Client: An arginine on one helix of my target, a chromosome partitioning protein, is surrounded by acidic residues from my nanobody.

Target: MSTARPSRNPHLSSTTVPHQKSETVQQEEHPVTRFVTTDPTAAAAATEALRDAASQFRATITGASQKLEGHPEDPFTADDALAGLERWVRGEKSRRRRVGRLLLLLAETGVSERALADRIGLGRHAVGQLIADARVEREADA

Starting nanobody: QVQLQESGGGLVQAGGSLRLSCAASGNSDDNDDMGWYRQAPGKEREFVAAIFVYGRTEYADSVKGRFTISRDNAKNTVYLQMNSLKPEDTAVYYCASVEFDYWGQGTQVTVSS

Consultant: That is the target's R87, which forms salt bridges with binder D29 and D33 in CDR1 and E99 in CDR3, counting straight along the nanobody chain. The site is mostly helical and rich in basic residues, and binder Y54 in CDR2 reaches a target loop at G70, H71 and P72. All structures and binding effects here are computer predictions, not laboratory measurements.

Client: I need a binder at least as good as the start. Does the D33N mutant clear that bar?

Consultant: Yes, it is predicted to surpass it. Binder residue 33 gives up its salt bridge to target R87, and the asparagine instead lies against target G63 and hydrogen-bonds to its backbone. Glycine leaves the helix backbone accessible, which may suit a small neutral amide. Although binder Y54 loses contact with target P72, this becomes the working design.

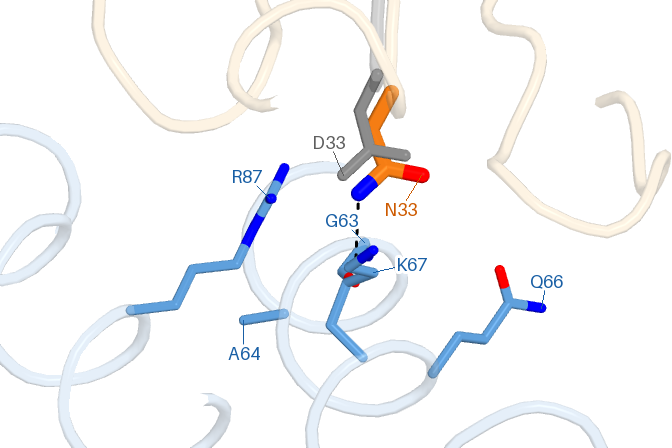
D33N near target G63 and R87, with the old side chain gray, the new one orange and target residues blue. Dashes in these pictures mark polar contacts in a single prediction; the text goes by what most predictions agree on, which may be fewer bonds.

Client: Does Y54N strengthen binding?

Consultant: No, predicted binding gets much weaker. The tyrosine rests against target Q66, G70 and H71 and hydrogen-bonds to the H71 backbone, whereas asparagine only grazes Q66. It is probably too small to cover the loop as the ring does. Y54 stays.

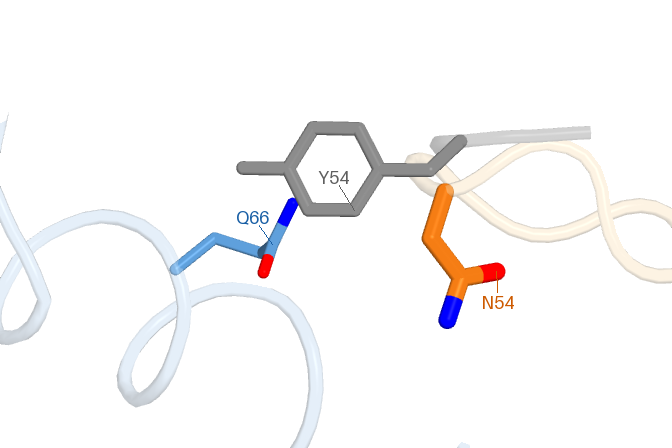
Y54N beside target Q66, with the old binder laid onto the new pose.

Client: What happens to predicted affinity with D29F/Y54Q?

Consultant: It falls sharply. In the working design, binder D29 has a backbone hydrogen bond to target R87, and Y54 lies on the target loop. The mutant cannot be placed reliably, so there are no new contacts to interpret, and the blame cannot be divided between the changes. Neither is kept.

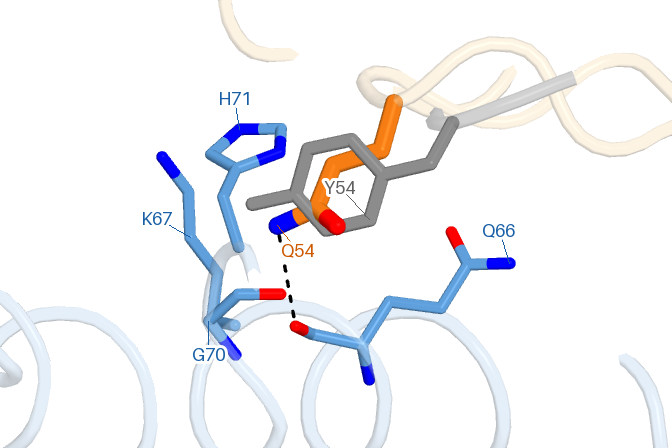
Y54Q with target Q66, K67, G70 and H71.

Client: Is F52Y at least as good as the working design?

Consultant: Yes, it is predicted to be better. This CDR2 phenylalanine sits against target A59, T62 and G63; tyrosine keeps the latter two and trades A59 for Q66. Its hydroxyl may suit that polar neighbor while the ring still covers the helix. Among other shifts, binder D29 gains a salt bridge to target K67, so the benefit may not be entirely local. F52Y joins D33N.

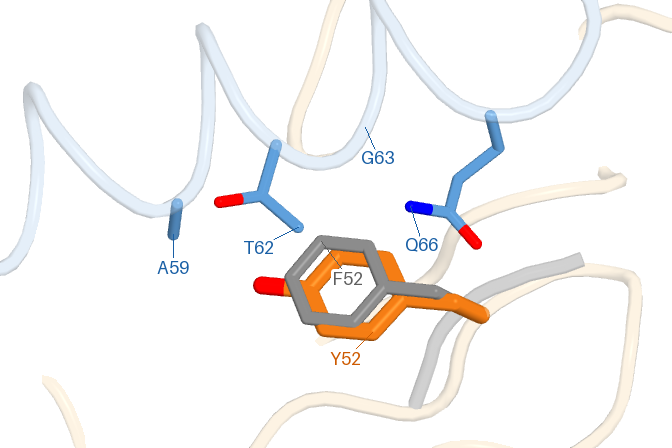
F52Y with target A59, T62, G63 and Q66.

Client: Does Y54R tighten binding?

Consultant: No, modelled binding is far weaker. Arginine forms a salt bridge with target E69 and a hydrogen bond to the G70 backbone, but loses the tyrosine's packing against G70 and H71 and its bond to the H71 backbone. A charge pair apparently cannot replace the ring's fit, and the change is dropped.

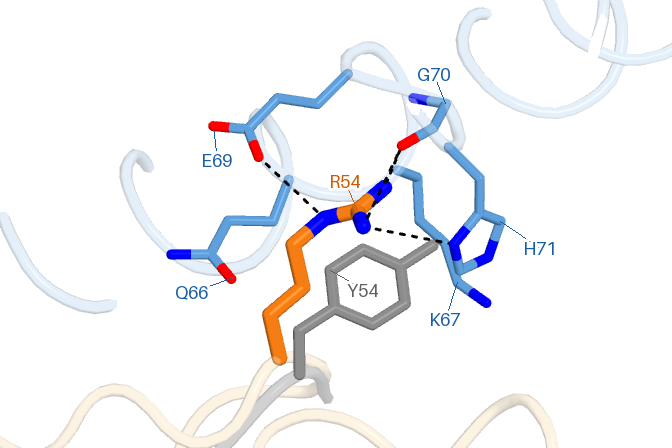
Y54R with target E69, G70 and H71.

Client: Describe the effect of D32E/E58D on predicted affinity.

Consultant: It rises. In CDR1, E32 retains the aspartate's salt bridges to target K67 and R87, though it no longer packs against K67. In CDR2, the shorter D58 loses a salt bridge to target R58, while binder R56 settles against target T62. These contacts do not readily explain the gain, and neither change can be credited alone. Both enter the working design.

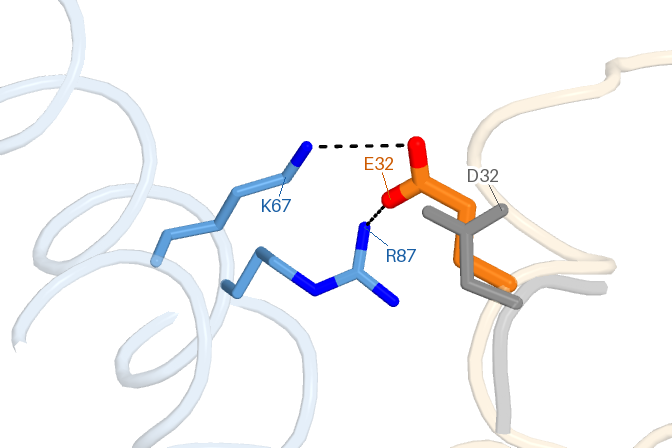
D32E with target K67 and R87.

Client: Does E99S meet that new standard?

Consultant: No, it is predicted to fall short. Glutamate lies against target G63 and A64, pairs with R87 and bonds through its own backbone to S94. Serine only skims the site, probably lacking the reach and charge to span it. Binder D29 picks up a salt bridge to target R87, evidently too little compensation, so E99 stays.

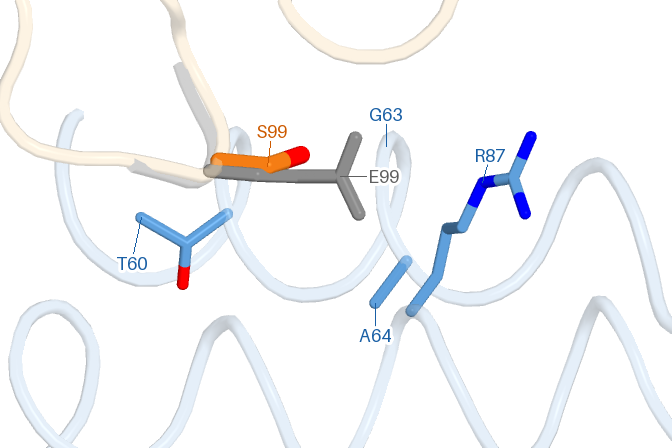
E99S with target T60, G63, A64 and R87.

Client: Does Y54I strengthen binding?

Consultant: No, computed binding weakens. In the current working design, the tyrosine covers target G70, H71 and P72, while isoleucine contacts Q66 and E69 instead. Hydrophobicity alone seems insufficient to hold the loop, and the change is set aside.

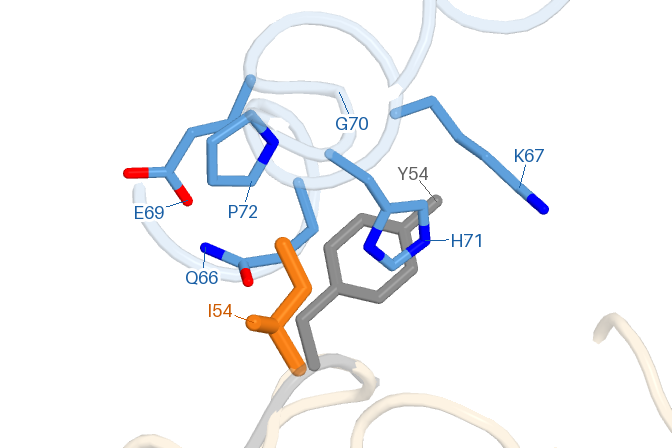
Y54I with target Q66, E69, G70, H71 and P72.

Client: How does predicted affinity respond to D29S?

Consultant: It holds about steady. Both residues hydrogen-bond to target R87 through their own backbone, which plausibly makes the carboxylate dispensable. With no clear gain, the working design keeps D29.

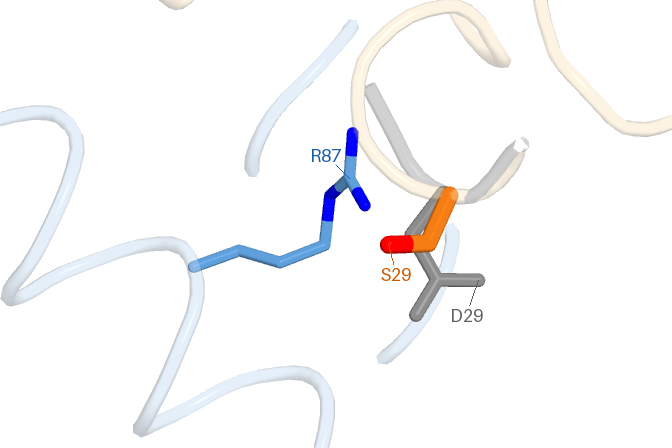
D29S beside target R87.

Client: Does Y54V at least match the working design?

Consultant: No, its predicted binding is weaker. Valine touches target Q66 and leaves the tyrosine's partners G70, H71 and P72 behind. A short, branched side chain probably cannot reach that loop, so the tyrosine remains.

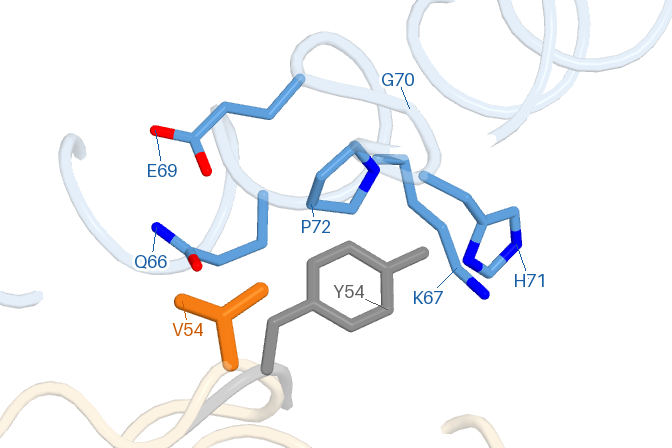
Y54V with target Q66, G70, H71 and P72.

Client: Does Y102F improve binding?

Consultant: No, binding is expected to stay about the same. This CDR3 tyrosine has no consistent target contact, and phenylalanine merely brushes target R90. The hydroxyl appears to matter little at the edge of the interface, and the change is not adopted.

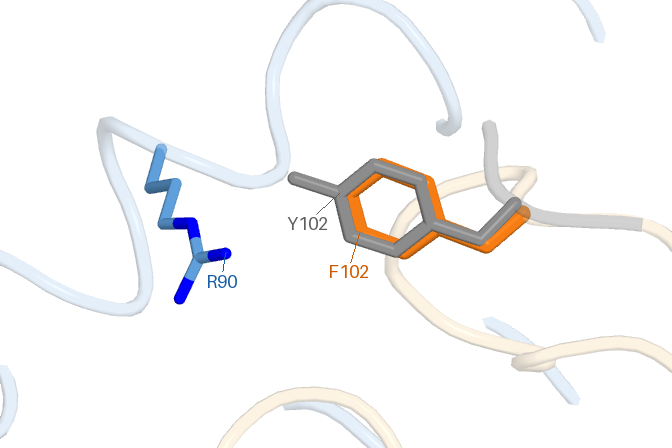
Y102F beside target R90.

Client: What does F100T do to predicted affinity?

Consultant: It lowers it. The CDR3 phenylalanine rests on target R87, R90 and G91, whereas threonine makes only glancing contact with S94. The arginines' long side chains and the adjoining glycine likely offer a shelf for a ring, which threonine cannot cover. F100 stays.

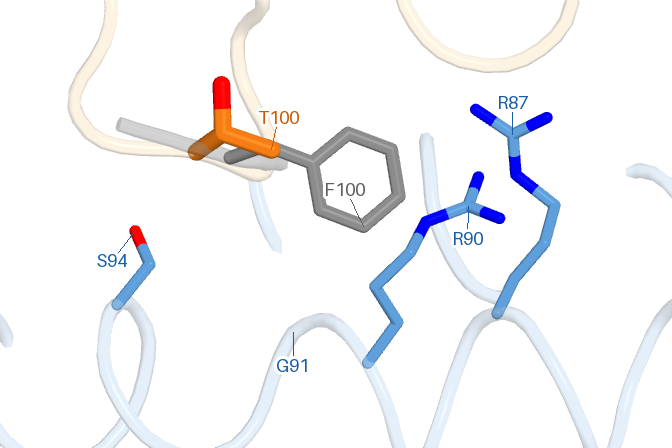
F100T with target R87, R90, G91 and S94.

Client: Does Y54R/E99D clear the bar set by the working design?

Consultant: No, it is predicted to fall below it. Binder R54 contacts target Q66 and bonds to the G70 backbone, without the tyrosine's packing across the loop. Binder D99 keeps the salt bridge to target R87 but loses G63, A64 and S94. Either change could contribute, and since Y54R already hurts an earlier design by itself, the aspartate's own effect is unresolved. Neither is carried forward.

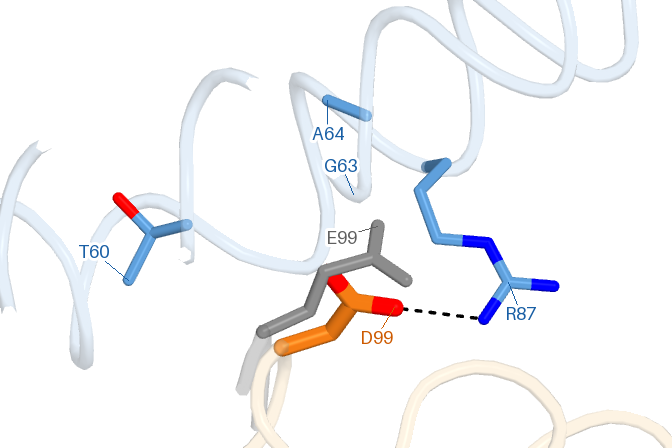
E99D with target T60, G63, A64 and R87.

Client: Does E99Y strengthen binding?

Consultant: No, predicted binding is far weaker, and no dependable bound arrangement emerges. Tyrosine removes the charge that pairs with target R87 and may be too bulky beside G63 and A64, though without a reliable structure that is conjecture. E99 is retained.

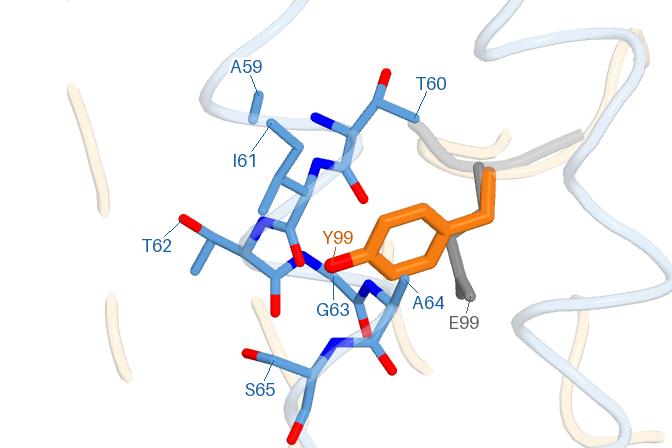
E99Y laid onto the earlier design's pose, near target T60, G63 and A64.

Client: Describe the shift in predicted affinity with D29Q.

Consultant: It stays roughly level. Glutamine preserves the backbone hydrogen bond to target R87, as serine does, again suggesting that the main chain does the work here. The working design is unchanged.

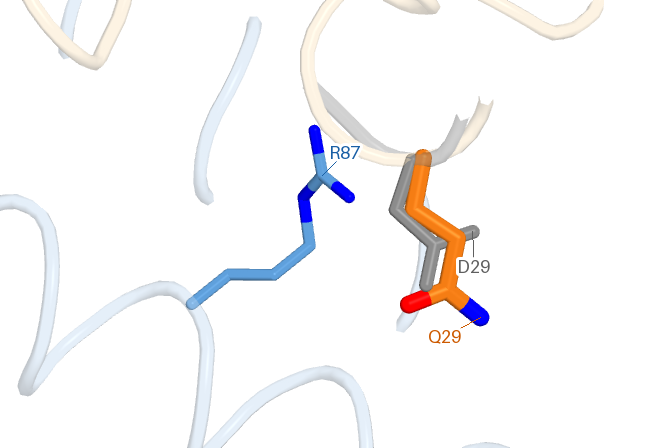
D29Q beside target R87.

Client: Which design is best overall?

Consultant: The one carrying D32E/D33N/F52Y/E58D. It is predicted to bind far better than the start, with a confidently modelled interface.

Final sequence: QVQLQESGGGLVQAGGSLRLSCAASGNSDDNENMGWYRQAPGKEREFVAAIYVYGRTDYADSVKGRFTISRDNAKNTVYLQMNSLKPEDTAVYYCASVEFDYWGQGTQVTVSS

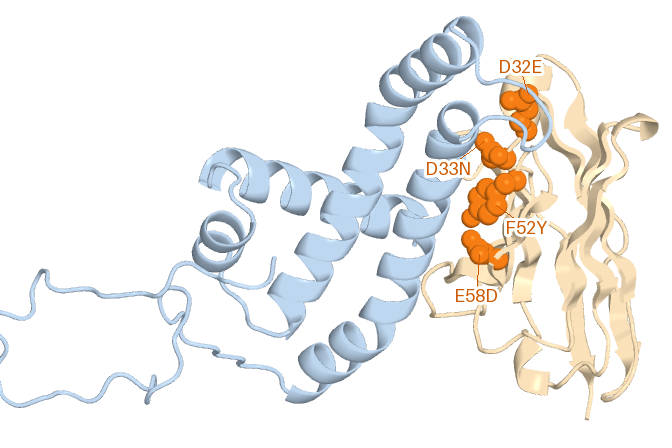
The whole final complex, with the target pale blue, the binder pale orange and the D32E/D33N/F52Y/E58D side chains as orange spheres.

Client: What does this target want from a binder?

Consultant: The predictions favor aromatic rings at three binder positions: Y54 on the target's G70 to P72 loop, F100 against target R87, R90 and G91, and tyrosine over phenylalanine at 52, along target T62 to Q66. They also favor glutamate at binder 99, reaching from target G63 and A64 to R87, and neutral asparagine at binder 33, against the G63 backbone.

Binder E32 and D58 are supported only as a pair. Binder D30, E44 and D101 meet target arginines, while Y37, F47 and V98 lie along the target helix around Q56 and A59, but no mutant tests them. Binder position 29 tolerates serine or glutamine, and 102 tolerates phenylalanine, without predicted gain.

The predictions argue against replacing the binder's ring at 54 with polar, charged or branched side chains, shrinking F100 to threonine, or putting serine or tyrosine at 99. They also caution against chasing salt bridges for their own sake: even on this basic surface, a side chain's fit appears to matter alongside its charge.